Engineer: A phenylalanine on one of the target's helices meets several nanobody residues at once. The target is a phosphopantetheine-binding protein from Streptomyces, and both chains are numbered sequentially.

Target: MERTRRIREMLEEQFLIEFDGELTGRSDLFKAGVIDSFGYVQLLSSIEQEFSIHLKDEDFLKNILTSLESIDAFVATKIAERDDR

Starting nanobody: QVQLVESGGGLVQAGGSLRLSCAASGRISSDMAIGWFRQAQGKEREFVATINWGGGNTYYTNSVKGRFTISRDDATNTVYLQMNSLKPEDTAIYYCAALYLVENPYTGSYVLEFYWGQGTQVTVSS

Analyst: That is target F38, which faces CDR1 and CDR2. All structures and binding effects here are computed, so they are plausible guesses rather than measurements.

Engineer: Binder T58, in CDR2, only grazes F38. What does T58D do?

Analyst: The variant ranks about level with the starting design, which remains the current lead. Aspartate also just brushes F38, so it probably has little to offer there.

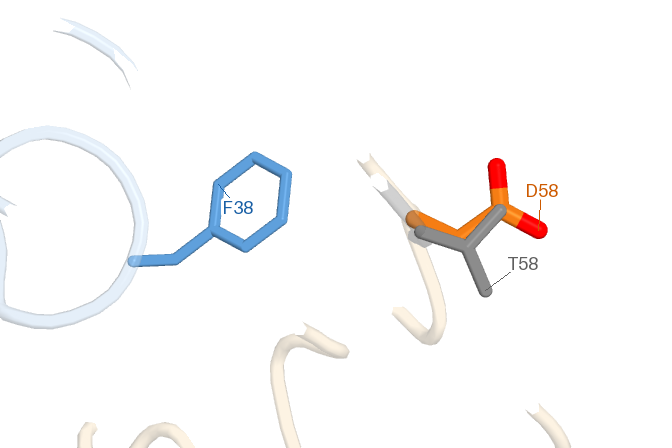
T58D beside target F38, with the old side chain gray, the new one orange and the target blue. Only one of the repeated predictions is pictured each time, with dashes for its possible hydrogen bonds; a bond that most other predictions lack is treated as absent in the text.

Engineer: Y59 in CDR2 lies against target F38, Q42 and S45 and hydrogen-bonds to S46. What about Y59F?

Analyst: No real change in affinity is expected, and it is not kept. Phenylalanine retains the packing without the hydrogen bond, suggesting the ring matters more than the hydroxyl.

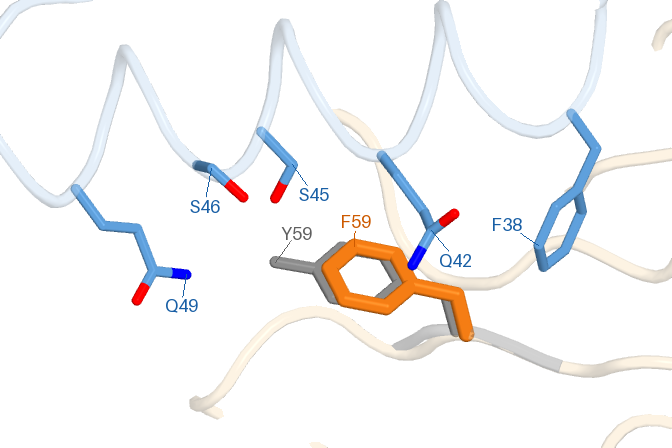
Y59F with target F38, Q42, S45, S46 and Q49.

Engineer: N52, in the same loop, rests on target F38. And N52R?

Analyst: That replacement is expected to enhance affinity and gives a new lead. Arginine still covers F38 and adds a salt bridge to target D36, while binder A33 gains a backbone hydrogen bond to target S37. A long, positive side chain seems to suit a ring with an acid nearby.

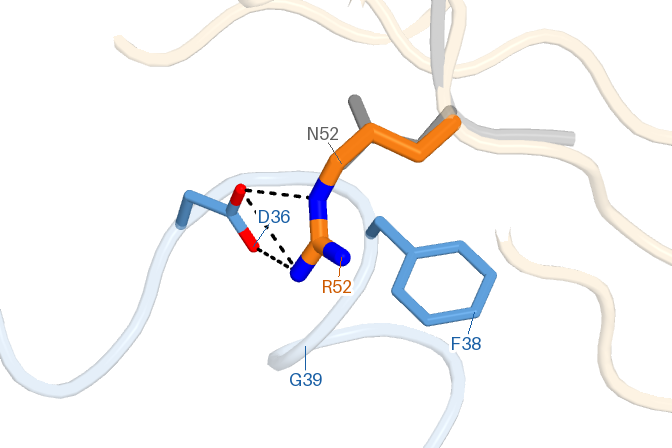
N52R with target D36, F38 and G39.

Engineer: Take A33E, I51V, L101P and L112D together. A33 in CDR1 contacts target S37 and F38, and I51 skims F38. In CDR3, L101 meets target F30, D36 and S37, and L112 meets S37 and Y40.

Analyst: This ranks far worse than the current lead, with no reliable binding arrangement predicted. Two acids replace nonpolar contacts and proline constrains the loop. Any of these could be responsible.

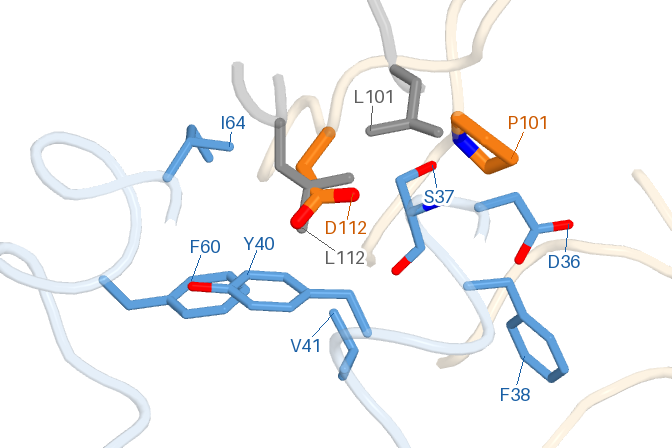
L112D and L101P near target D36, S37, F38, Y40, V41, F60 and I64.

Engineer: How about T58I, Y59R, L99F and Y110Q? T58 and Y59 sit as before. In CDR3, L99 touches target V41 and bonds to S37 through the backbone, while Y110 lies on target F30 and K31.

Analyst: The combination is expected to reduce affinity sharply, and the nanobody cannot be placed with confidence. Losing two aromatic contacts may hurt, as may crowding near V41.

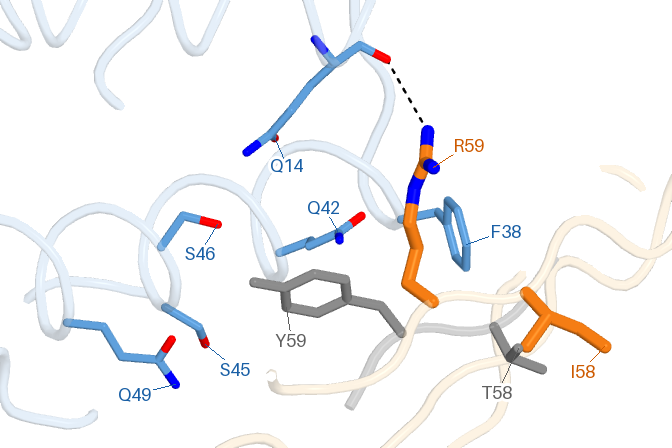
Y59R and T58I near target F38, Q42, S45, S46 and Q49.

Engineer: What of M32I, T50S, L99G and G108P? M32 in CDR1 grazes target S37, T50 in CDR2 covers F38 and V41, L99 meets S37 and V41, and G108 in CDR3 brushes K31.

Analyst: The variant ranks much worse, and the nanobody shifts. Its S50 hydrogen-bonds to target D36, but positions 50 and 99 both leave V41, and the backbone bonds to target S37 disappear. The smaller side chains plausibly leave too little support.

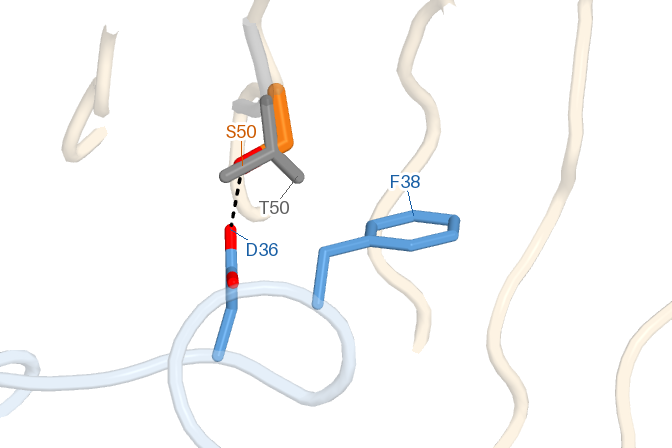
T50S with target D36 and F38, the old binder laid onto the new pose.

Engineer: Next come N57D, Y100L, L101V and Y110W. N57 in CDR2 rests on target F38, and Y100 in CDR3 skims S37. L101 touches target F30, D36 and S37, and Y110 touches F30 and K31.

Analyst: This ranks better, so all four enter the current lead. W110 hydrogen-bonds to target D28 and extends its packing to I64 and T66. V101 gains a backbone bond to target S37, though A33 and L99 lose theirs, and binder E103 pairs with target K31. CDR3 seems to sit more snugly, but no single replacement can take the credit.

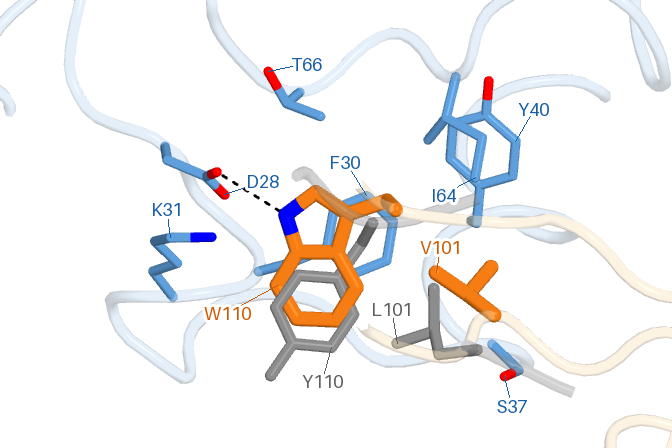
Y110W and L101V with target D28, F30, K31, S37, Y40, I64 and T66.

Engineer: Consider D31T, R52W, D57Y and E103Q. Binder D31 in CDR1 has a backbone bond to target S37, and binder D57 touches F38. R52 and E103 pair with target D36 and K31.

Analyst: Affinity is expected to fall steeply, and no dependable complex emerges. Neither salt bridge can survive, and two bulky rings may crowd F38.

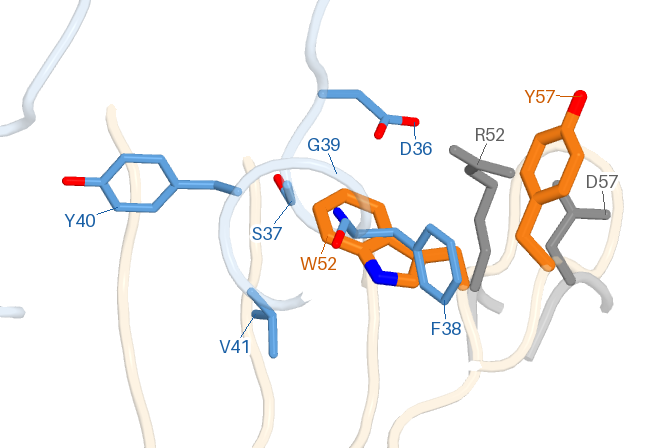
R52W and D57Y near target D36, S37 and F38, the variant laid onto the earlier design's pose.

Engineer: W110 spans target D28, F30, K31, I64 and T66. What does W110Y do alone?

Analyst: The ranking is essentially unchanged, and W110 stays. Tyrosine keeps the D28 hydrogen bond and all the packing except with K31. Either ring apparently serves, so tryptophan alone is unlikely to explain the earlier gain.

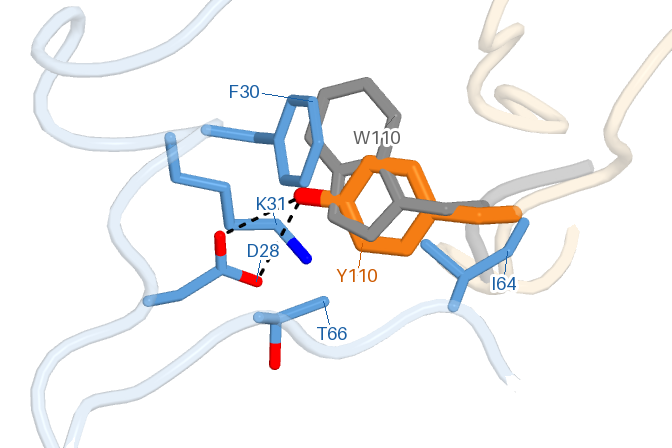
W110Y with target D28, F30, K31, I64 and T66.

Engineer: R52 engages target D36 and F38. How does R52H fare?

Analyst: It ranks worse than the current lead. Histidine still touches F38 but loses the salt bridge, probably because it is shorter and mostly uncharged.

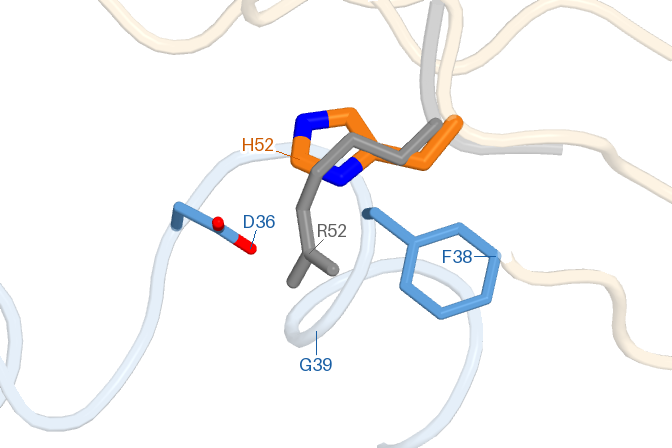
R52H with target D36, F38 and G39.

Engineer: V101 sits against target F30 and S37, with a backbone bond to S37. And V101N?

Analyst: This replacement is expected to reduce affinity. The backbone bond and F30 contact remain, but binder L99, E103 and W110 lose interactions with target V41, K31 and D28, respectively. A nonpolar residue here may help seat the whole loop.

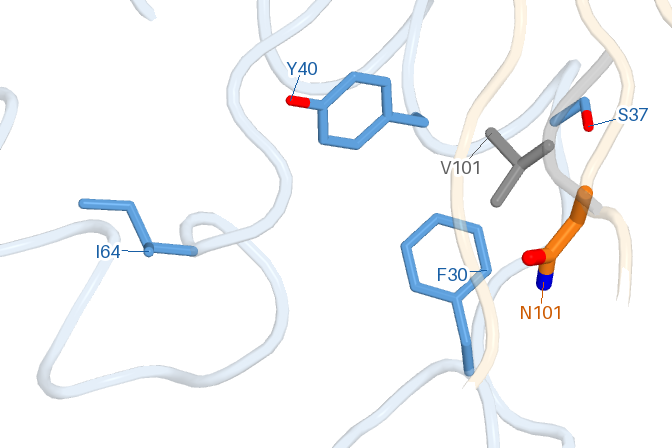
V101N with target F30, S37, Y40 and I64.

Engineer: What about Y59H, L99M, N104D and F114I? Y59 meets target F38, Q42 and S46, and L99 meets S37 and V41. Further along CDR3, N104 has no lasting contact, and F114 covers target F60 and L61.

Analyst: Together they are expected to enhance affinity, and all are carried forward. H59 keeps F38 and Q42 and hydrogen-bonds to target S45. M99 holds V41, I114 holds L61, and D104 stays clear. V101 now reaches target Y40. These small rearrangements don't clearly explain the gain.

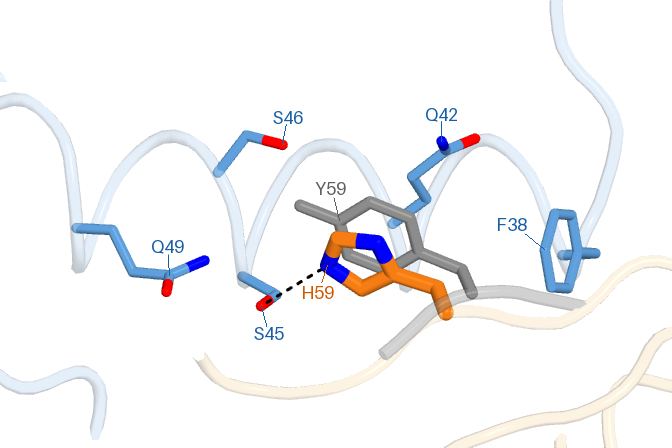
Y59H with target F38, Q42, S45, S46 and Q49.

Engineer: Now A33H, R52K, M99N and L112V. A33 touches target F38, R52 pairs with D36, M99 rests on V41, and L112 now lies on F60.

Analyst: That variant ranks far below the current lead and yields no trustworthy pose. Lysine keeps the charge, but histidine may crowd F38, and asparagine is a poor chemical match for V41.

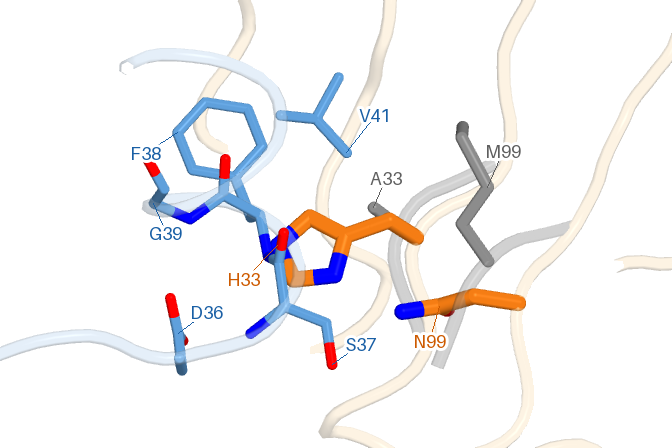
A33H and M99N near target S37, F38 and V41, the variant laid onto the earlier design's pose.

Engineer: And R52I, T58E, L100A and L112Y? R52 holds target D36 and F38, and L112 holds F60. T58 and L100 only brush target F38 and S37, respectively.

Analyst: A large loss of affinity is expected, with the nanobody's placement uncertain. Isoleucine cannot pair with D36, and tyrosine may be too big at 112, though neither is isolated.

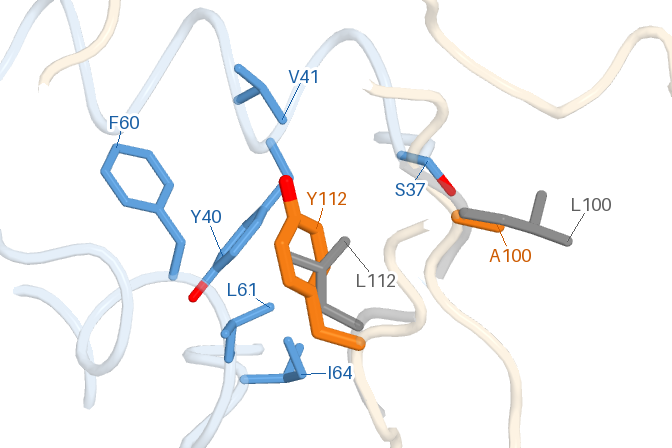
L112Y and L100A near target S37, Y40, V41, F60, L61 and I64.

Engineer: Take R52L, D57N, E103A and G108D. Binder R52 and D57 both touch target F38, with R52 also bridging to D36. E103 pairs with target K31, which G108 skims.

Analyst: It ranks worse. Both F38 contacts persist, and D108 takes over the K31 salt bridge, but nothing replaces the one to D36. That is a likely cost, consistent with R52H.

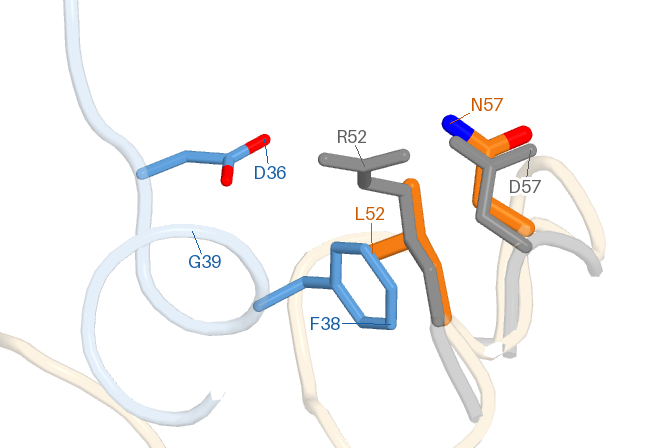
R52L and D57N with target D36, F38 and G39.

Engineer: H59 lies on target F38 and Q42 and hydrogen-bonds to S45. What does H59M do?

Analyst: It is expected to reduce affinity greatly. Methionine keeps the packing but loses the hydrogen bond. Since Y59F gave up a hydrogen bond without penalty, the missing flat ring may be the larger problem.

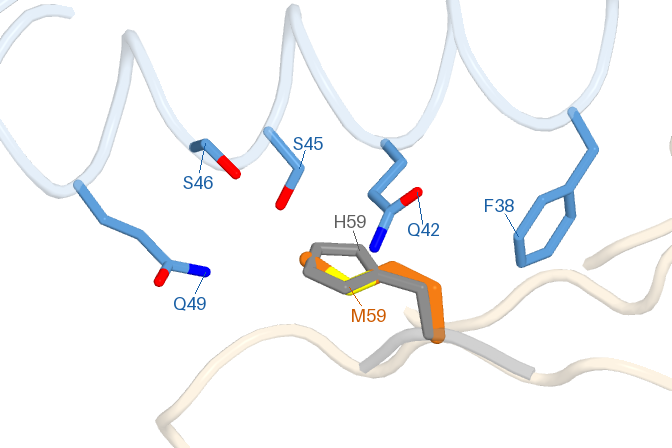
H59M with target F38, Q42, S45, S46 and Q49.

Engineer: H59Y, V101L, W110Y and I114F restore starting residues. H59 sits as before, V101 meets target F30, S37 and Y40, W110 reaches from D28 to I64 and T66, and I114 touches L61.

Analyst: The set ranks far worse. Y59 hydrogen-bonds to target S46 and Q49, and F114 regains F60. However, Y110 loses D28, I64 and T66, and binder E103 loses its salt bridge. W110Y alone was neutral, so its neighbors probably determine how that ring settles.

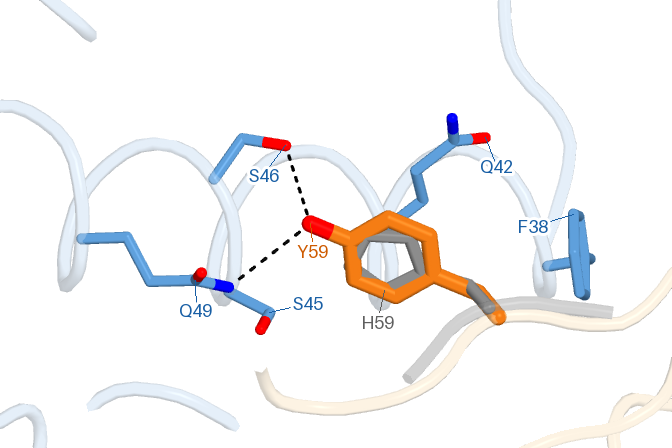
H59Y with target F38, Q42, S45, S46 and Q49.

Engineer: Which design is best overall?

Analyst: The current lead, carrying N52R, N57D, Y59H, L99M, Y100L, L101V, N104D, Y110W and F114I. It ranks far better than the start, with a confidently predicted interface.

Final nanobody: QVQLVESGGGLVQAGGSLRLSCAASGRISSDMAIGWFRQAQGKEREFVATIRWGGGDTHYTNSVKGRFTISRDDATNTVYLQMNSLKPEDTAIYYCAAMLVVEDPYTGSWVLEIYWGQGTQVTVSS

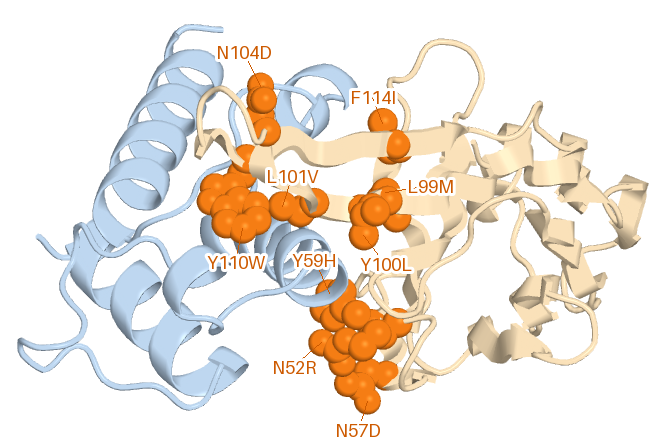
The final complex, target pale blue and binder pale orange, with side chains that differ from the start as orange spheres.

Engineer: What does this target want from a binder?

Analyst: The predictions favor surrounding target F38, with arginine at binder position 52 reaching target D36 and an aromatic ring at 59. In CDR3, they favor valine at 101 against target F30 and S37, tryptophan or tyrosine at 110 reaching D28, and nonpolar residues at 99, 112 and 114 over V41, F60 and L61. Binder E103 pairs with target K31 and framework R45 with target D57, though neither pair is tested alone.

The predictions disfavor losing the charge at 52, the ring at 59 or the nonpolar character of 101. Enlarging binder A33 or altering L112 also looks risky, although that evidence comes only from combined replacements.